Designing a nanobody against a Corynebacterium thioesterase family protein

The target is a thioesterase family protein from Corynebacterium, or possibly one domain of it: MHSHPKIGDTVEHVYTVRNDKMVPDLFPESEEYRAMPRVFATGFMVGLLEWAAINALKPHLESSEDSLGTVVDIKHSAPTPAGATLTVTAQCVTSAPPYFEWRVTAVDGDGDVAADGLHGRNVIEVERFLRRVDAKAERLVGNS

The starting nanobody, numbered sequentially along its chain: EVQLVESGGGLVQAGGSLRLSCVASGITIKGRLMAWYRQPPGNERDWVATILDDSTYYADSVKGRFTVSRDNAKNTLYLQMNSLEPEDTATYYCWDQLDNIWGQGTLVTVSS

Computed backbone of the complex, before any changes:
Amino acid sequence: MHSHPKIGDTVEHVYTVRNDKMVPDLFPESEEYRAMPRVFATGFMVGLLEWAAINALKPHLESSEDSLGTVVDIKHSAPTPAGATLTVTAQCVTSAPPYFEWRVTAVDGDGDVAADGLHGRNVIEVERFLRRVDAKAERLVGNS
Amino acid sequence: EVQLVESGGGLVQAGGSLRLSCVASGITIKGRLMAWYRQPPGNERDWVATILDDSTYYADSVKGRFTVSRDNAKNTLYLQMNSLEPEDTATYYCWDQLDNIWGQGTLVTVSS
Repeated sequence: MHSHPKIGDTVEHVYTVRNDKMVPDLFPESEEYRAMPRVFATGFMVGLLEWAAINALKPHLESSEDSLGTVVDIKHSAPTPAGATLTVTAQCVTSAPPYFEWRVTAVDGDGDVAADGLHGRNVIEVERFLRRVDAKAERLVGNS
Repeated sequence: EVQLVESGGGLVQAGGSLRLSCVASGITIKGRLMAWYRQPPGNERDWVATILDDSTYYADSVKGRFTVSRDNAKNTLYLQMNSLEPEDTATYYCWDQLDNIWGQGTLVTVSS
């Protein structure tokens, strides 16, 4: 990293919920999920909260670097329909390179808090990380 | 109960060296992200160094002078501080990221 986020640094990410991000869409192979109500899925909410943190890190990374989520500690407390807009705020609360943590909050157009919590990420060197993943894939899945 | 206990602080002249220790109990530190912070008198707590697996990371102000390491058999995190400067005067804390546990701190005073 050529720089890093400081505690208190804040980014905002605005997202209009797409119709393909509903609970039934999370695992299309699952009969159980396909039968569930069509509201913004918690799994995709986690991804949305991560996205704000990803944006917060991106200006600080070298071209060989990326980040991976390591902590997800959130409450998902209000439903969001397709077509509704969420504003995500990520405020840095921990800065210990290569680890960073944000308070992440998603708020809808009514002012309701849809999600709030903590998200942690580690910065990694992509090629070194992928070599570790490849080695693990050989152990767990085997070569084919 | 999880505890982190720092030791090794004291008074040292500028240019001197100290080694800080952080003994962990209630957790195994192997493979964890562990860090050292310091709080200068009247200031906020600043990040100093991080260790994760075999990788180490340092604040610019200490790079080349400080070395973080760990001994998994002793469940202990170390900070080797060389070429100490008066600006290094602070209470030093160790931190475990996964459980968000802090030690009580050890005071380092560097005199000119």

All structures and binding effects here are computed predictions, not measurements.

1. Q: What follows from swapping the binder's T to I at position 50 and Y to L at position 57? A: The design is a far poorer predicted binder than the start, which remains the reference. Both original CDR2 residues rest against target loop residues P97 and P98, and T50 hydrogen-bonds to the P97 backbone. Isoleucine lacks the hydroxyl for that bond, but no reliable pose emerges to show what changes.

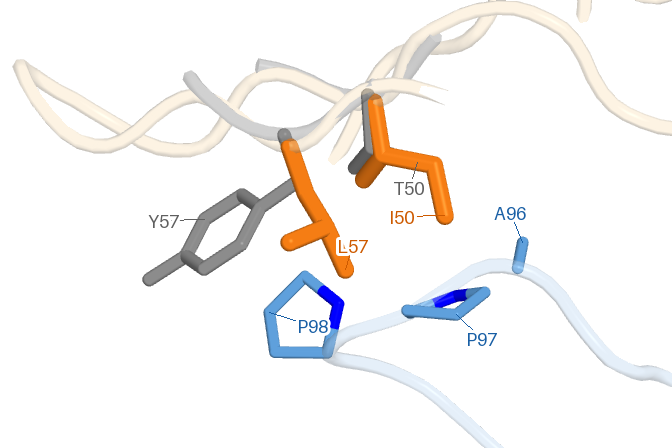
T to I at position 50 and Y to L at position 57, overlaid on the reference pose near target P97 and P98, with old side chains gray, new ones orange and target residues blue. Each close-up shows one of several predicted models, with close polar atoms joined by dashes; some don't hold up in repeat predictions, and the text doesn't count them.

2. Q: What about Y to G at position 57 with Q to F at position 97? A: The predicted effect is strongly negative. Glycine removes the ring lying against the target prolines, and phenylalanine cannot reproduce the hydrogen bond from Q97, in the binder's CDR3, to target Y99. Either loss could matter, though the new pose is uncertain.

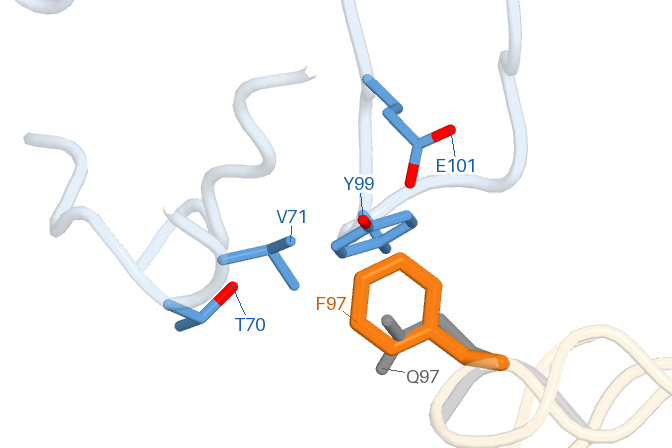
Q to F at position 97, overlaid on the reference pose near target V71 and Y99.

3. Q: How do T to S at position 50 and L to W at position 52 fare? A: They are expected to help, and this design becomes the reference. Binder S50 gives up threonine's packing but keeps the bond to target P97. Where binder L52 only grazes target P98 and N122, W52 sits against both and reaches I124, suggesting that its broad ring covers this surface better.

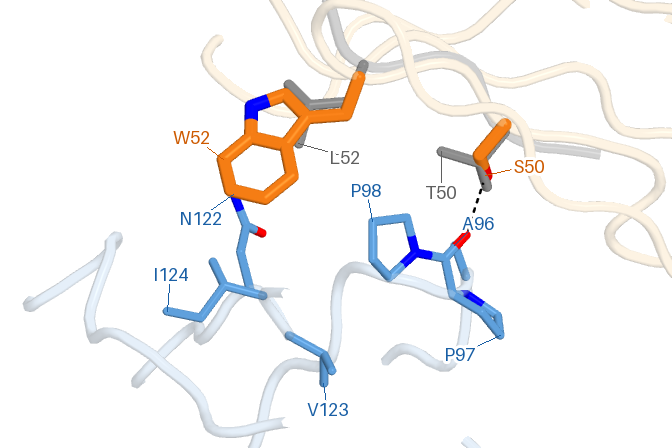
T to S at position 50 and L to W at position 52, beside target P97, P98, N122 and I124.

4. Q: What comes of D to Y at position 54 and Y to V at position 57? A: This is a much poorer predicted binder. Binder Y54 gains a contact with target R128, but binder S55 loses its hydrogen bond to that arginine. The short V57 touches target P97 and no longer reaches P98.

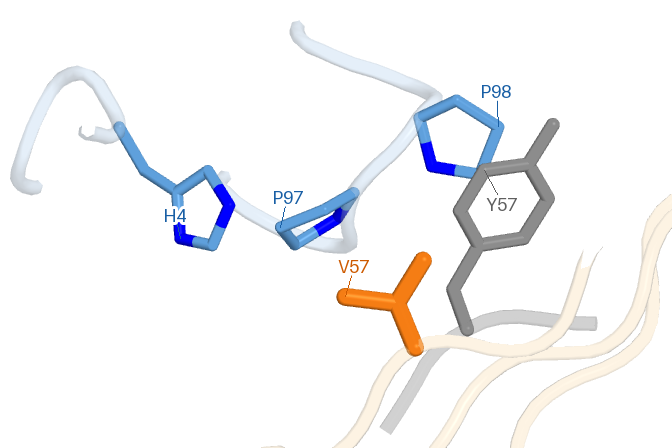
Y to V at position 57, near target H4, P97 and P98.

5. Q: What about D to S at position 53 and Q to N at position 97? A: The pair is expected to hurt badly, and the binder cannot be placed reliably. Neutral serine cannot keep D53's salt bridge to R132, on a target helix, and asparagine may be too short to bond with target Y99.

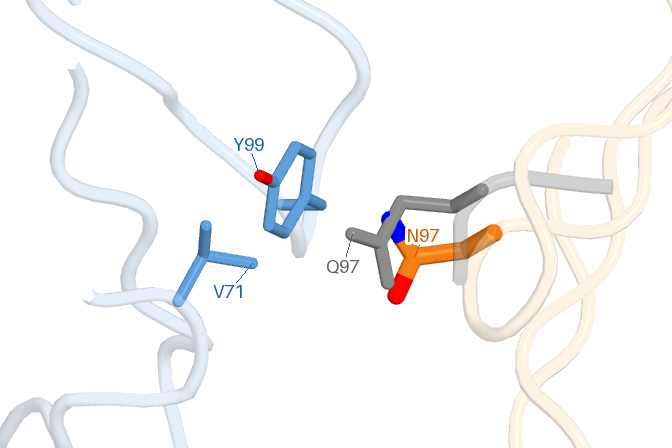
Q to N at position 97, near target V71 and Y99.

6. Q: How do Y to W at position 57 and W to F at position 95 compare with the reference? A: The predicted effect is negative. Binder W57 still covers both target prolines, but the smaller F95 loses touch with target Y99, as does binder L33. Uncovering Y99 is the likelier cost.

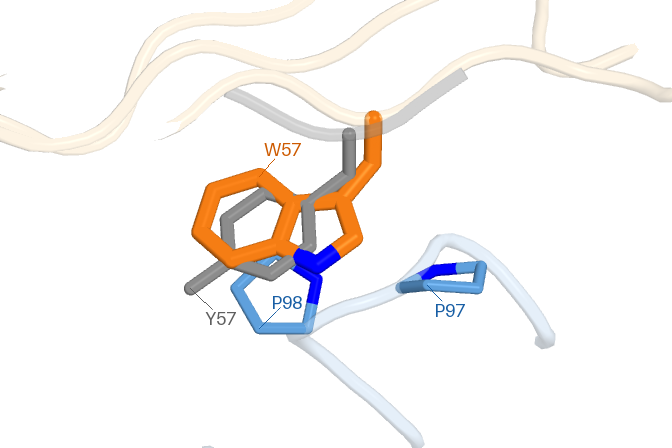
Y to W at position 57, beside target P97 and P98.

7. Q: What follows from W to Q at position 52 and Q to L at position 97? A: The result is a far poorer predicted binder, with no dependable pose. The first swap removes the ring covering target P98, N122 and I124, and the second removes the amide that bonds to target Y99.

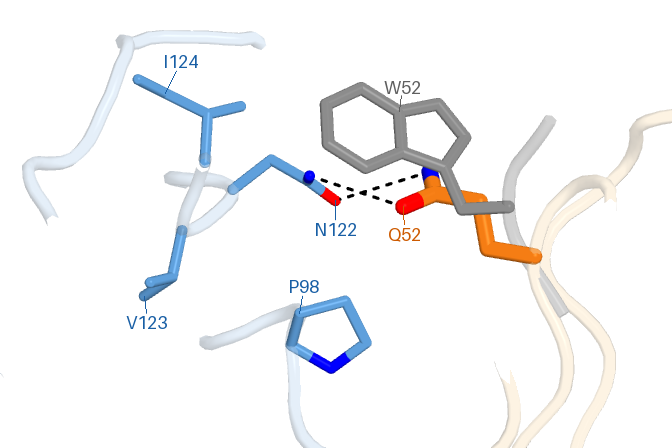
W to Q at position 52, near target P98, N122 and I124.

8. Q: What about L to F at position 33 and Y to D at position 57? A: A large negative effect is predicted, and the pose is unresolved. Binder L33, in CDR1, fits against target P98 and Y99, where phenylalanine may be too bulky. Aspartate replaces a ring with a charge, probably a poor match for the nonpolar prolines.

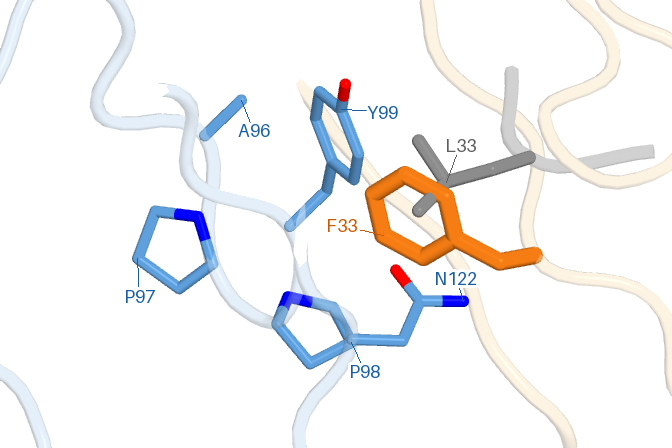
L to F at position 33, near target P98 and Y99.

9. Q: How do G to D at position 31 and Y to W at position 57 fare? A: The design is a better predicted binder and becomes the reference. Binder W57 keeps tyrosine's contacts with target P97 and P98, perhaps benefiting from its wider face. Position 31 makes no lasting contact before or after, while binder D53 gains a salt bridge to target R128. Neither swap can take sole credit.

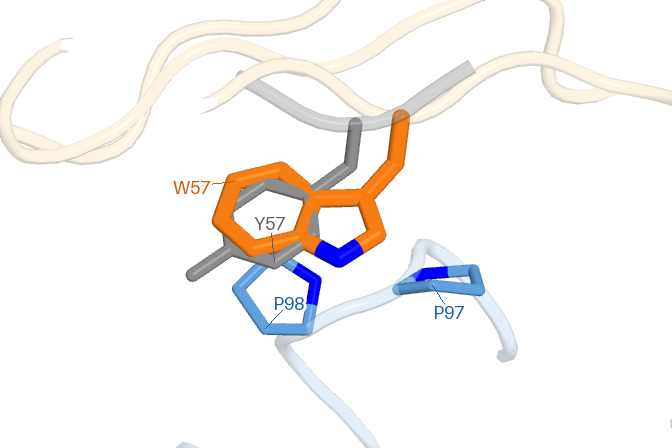
Y to W at position 57, with target P97 and P98.

10. Q: What comes of W to I at position 57 and Q to W at position 97? A: They are expected to hurt greatly. No trustworthy pose results, but isoleucine lacks a flat face for the target prolines, and tryptophan may crowd the spot where binder Q97 meets target Y99.

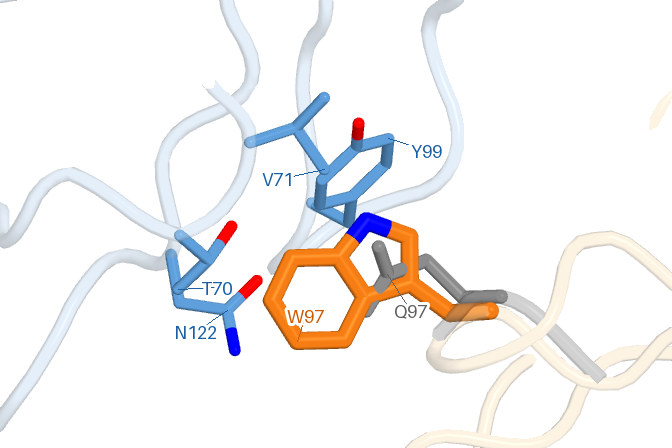
Q to W at position 97, overlaid on the reference pose near target Y99 and N122.

11. Q: What about L to A at position 33 and D to G at position 53? A: The predicted effect is strongly negative. Binder A33 keeps target P98 but loses Y99, and G53 forfeits the salt bridges to target R128 and R132. The binder shifts, parting its W52 from target N122, its W57 from P98 and its W95 from Y99. New contacts, from binder W52 to target V123 and binder Q97 to target P98 and N122, apparently do not compensate.

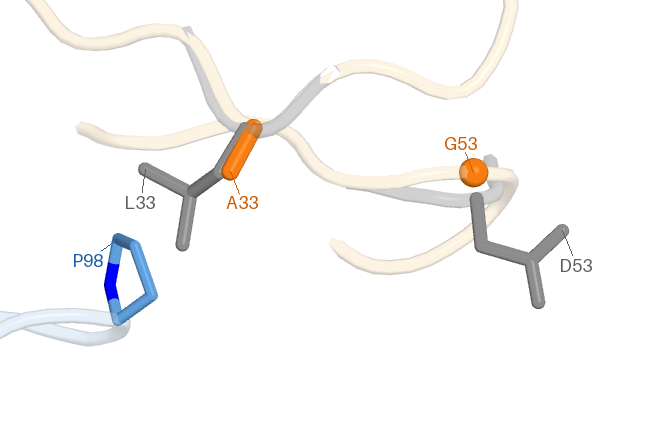
L to A at position 33 and D to G at position 53, with target P98 and the old binder overlaid on the new pose.

12. Q: What follows from W to H at position 57 and Q to L at position 97? A: This design is a much poorer predicted binder, and its placement is unclear. Histidine offers the target prolines a smaller, more polar ring, while branched leucine may fit target Y99 less well than glutamine does.

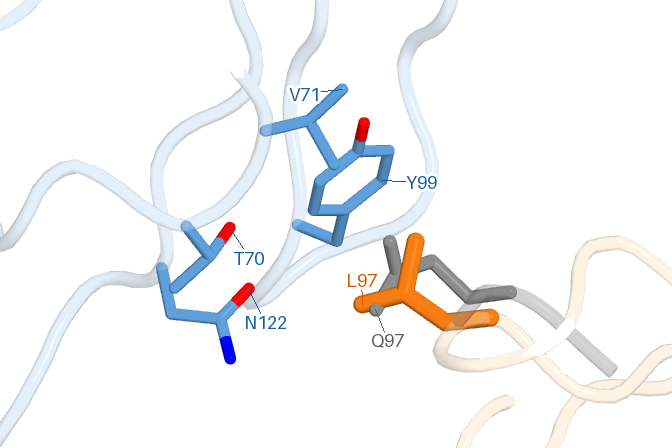
Q to L at position 97, near target V71, Y99 and N122.

13. Q: How do S to R at position 50 and W to I at position 57 fare? A: These swaps are expected to hurt severely, leaving no credible pose. Arginine is probably too large for the place where serine bonds to the backbone of target P97, and the ring over P97 and P98 is gone too.

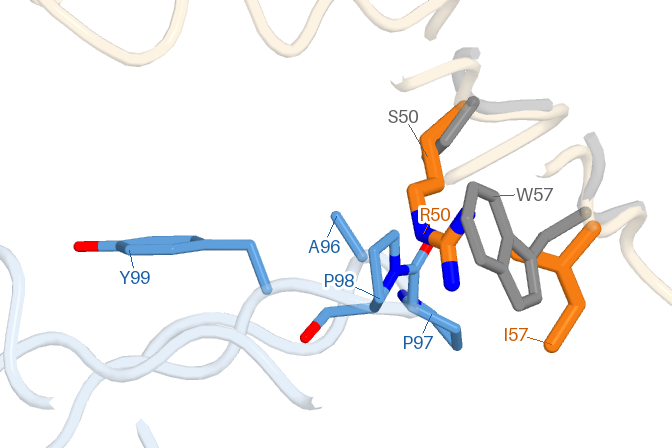
S to R at position 50 and W to I at position 57, overlaid on the reference pose near target P97 and P98.

14. Q: What about L to I at position 33 and W to F at position 57? A: The predicted effect is roughly neutral, so the reference stays. Binder F57 still meets both target prolines, suggesting that a phenyl ring suffices. Binder I33 keeps target P98 but loses Y99, and binder D53 loses its bridge to target R128, with little apparent cost.

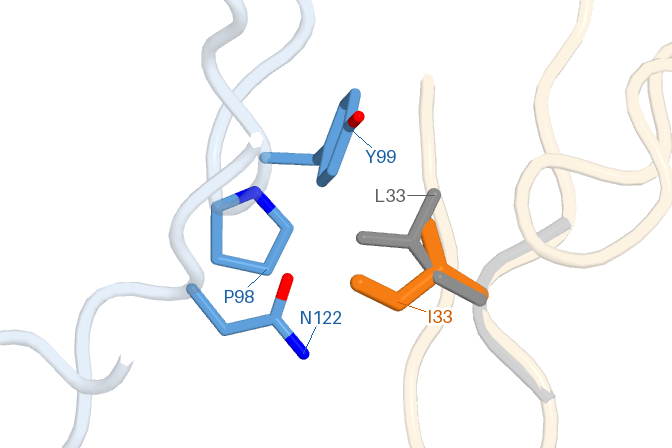
L to I at position 33, near target P98, Y99 and N122.

15. Q: What comes of D to Y at position 53 and S to G at position 55? A: The predicted effect is positive, and both swaps enter the reference. Binder Y53 trades the salt bridges to target R128 and R132 for packing against R132, plausibly because aromatic rings pair well with arginine. Position 55 has no persistent contact either way, though glycine might ease the loop's turn.

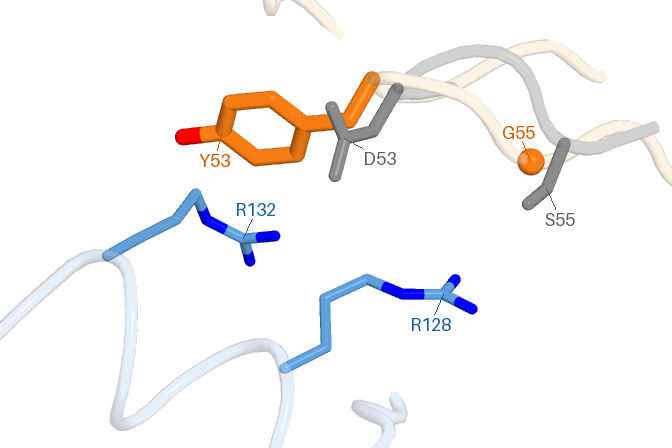
D to Y at position 53 and S to G at position 55, near target R128 and R132.

16. Q: How do L to I at position 33 and W to K at position 57 compare with the reference? A: They give a far poorer predicted binder. Binder I33 retains target P98 and Y99, but K57 reaches only P97. Binder W52 loses target N122 and I124, although binder D54 now touches target R128. Since design 14 tolerates I33, lysine is the likelier cause.

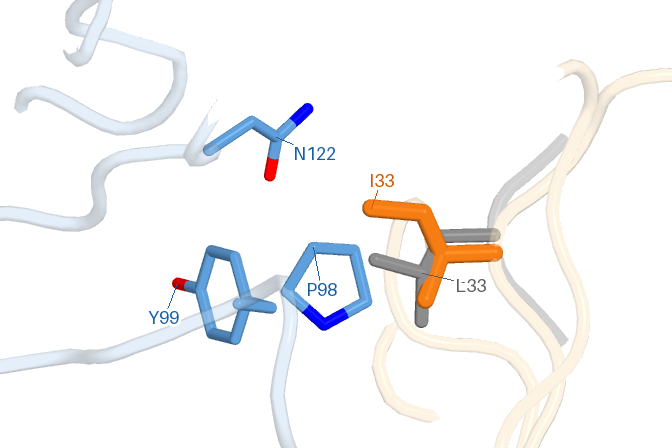
L to I at position 33, with target P98, Y99 and N122.

17. Q: What about W to Y at position 57 and Q to Y at position 97? A: The pair is expected to hurt greatly. Binder Y57 keeps both target prolines, and binder Y97 keeps target Y99 while adding a hydrogen bond to N122. These contacts do not explain the result.

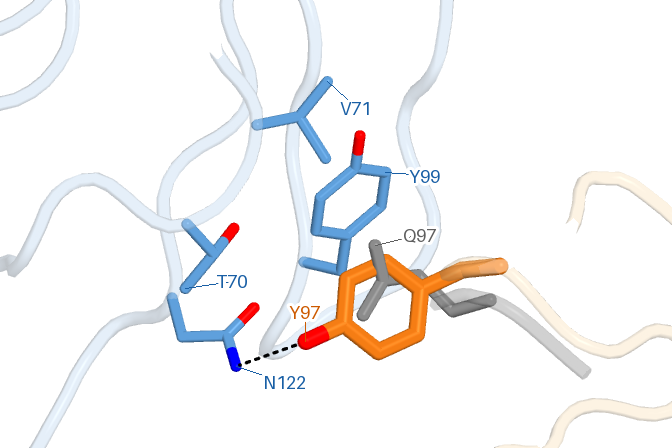
Q to Y at position 97, near target V71, Y99 and N122.

Design 15 is the best overall, a far better predicted binder than the start, with a confidently modelled interface: EVQLVESGGGLVQAGGSLRLSCVASGITIKDRLMAWYRQPPGNERDWVASIWYDGTWYADSVKGRFTVSRDNAKNTLYLQMNSLEPEDTATYYCWDQLDNIWGQGTLVTVSS

It carries G to D at position 31, T to S at 50, L to W at 52, D to Y at 53, S to G at 55 and Y to W at 57.

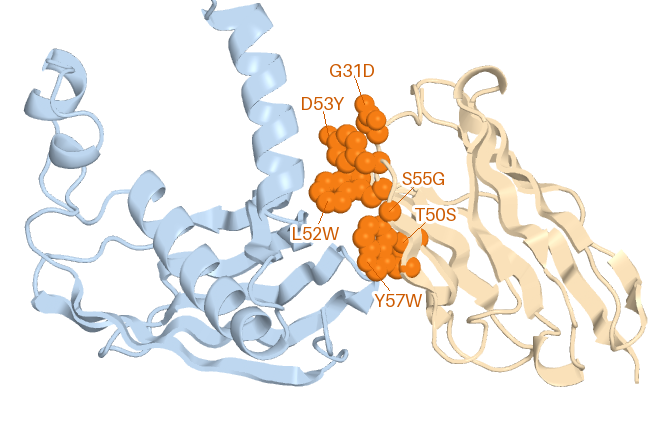
The final complex, with the target pale blue, the binder pale orange and side chains that differ from the start as orange spheres.

The predictions favor a binder that surrounds target A96, P97, P98 and Y99 with largely aromatic side chains. Binder framework residues Y37 and W47, never varied, cover target A96. In CDR2, the favored pattern is a small hydroxyl at 50 for the target's P97 backbone, tryptophan at 52 for P98, N122 and I124, tyrosine at 53 for R132, and tryptophan, phenylalanine or tyrosine at 57 for both prolines. Around target Y99, it is leucine or isoleucine at binder position 33, tryptophan at 95 and glutamine at 97.

The predictions disfavor histidine or nonaromatic residues at binder position 57, isoleucine or arginine at 50, glutamine at 52, serine or glycine at 53, alanine or phenylalanine at 33, phenylalanine at 95, and every replacement tried at 97. Because all swaps come in pairs, each single-position preference remains an inference.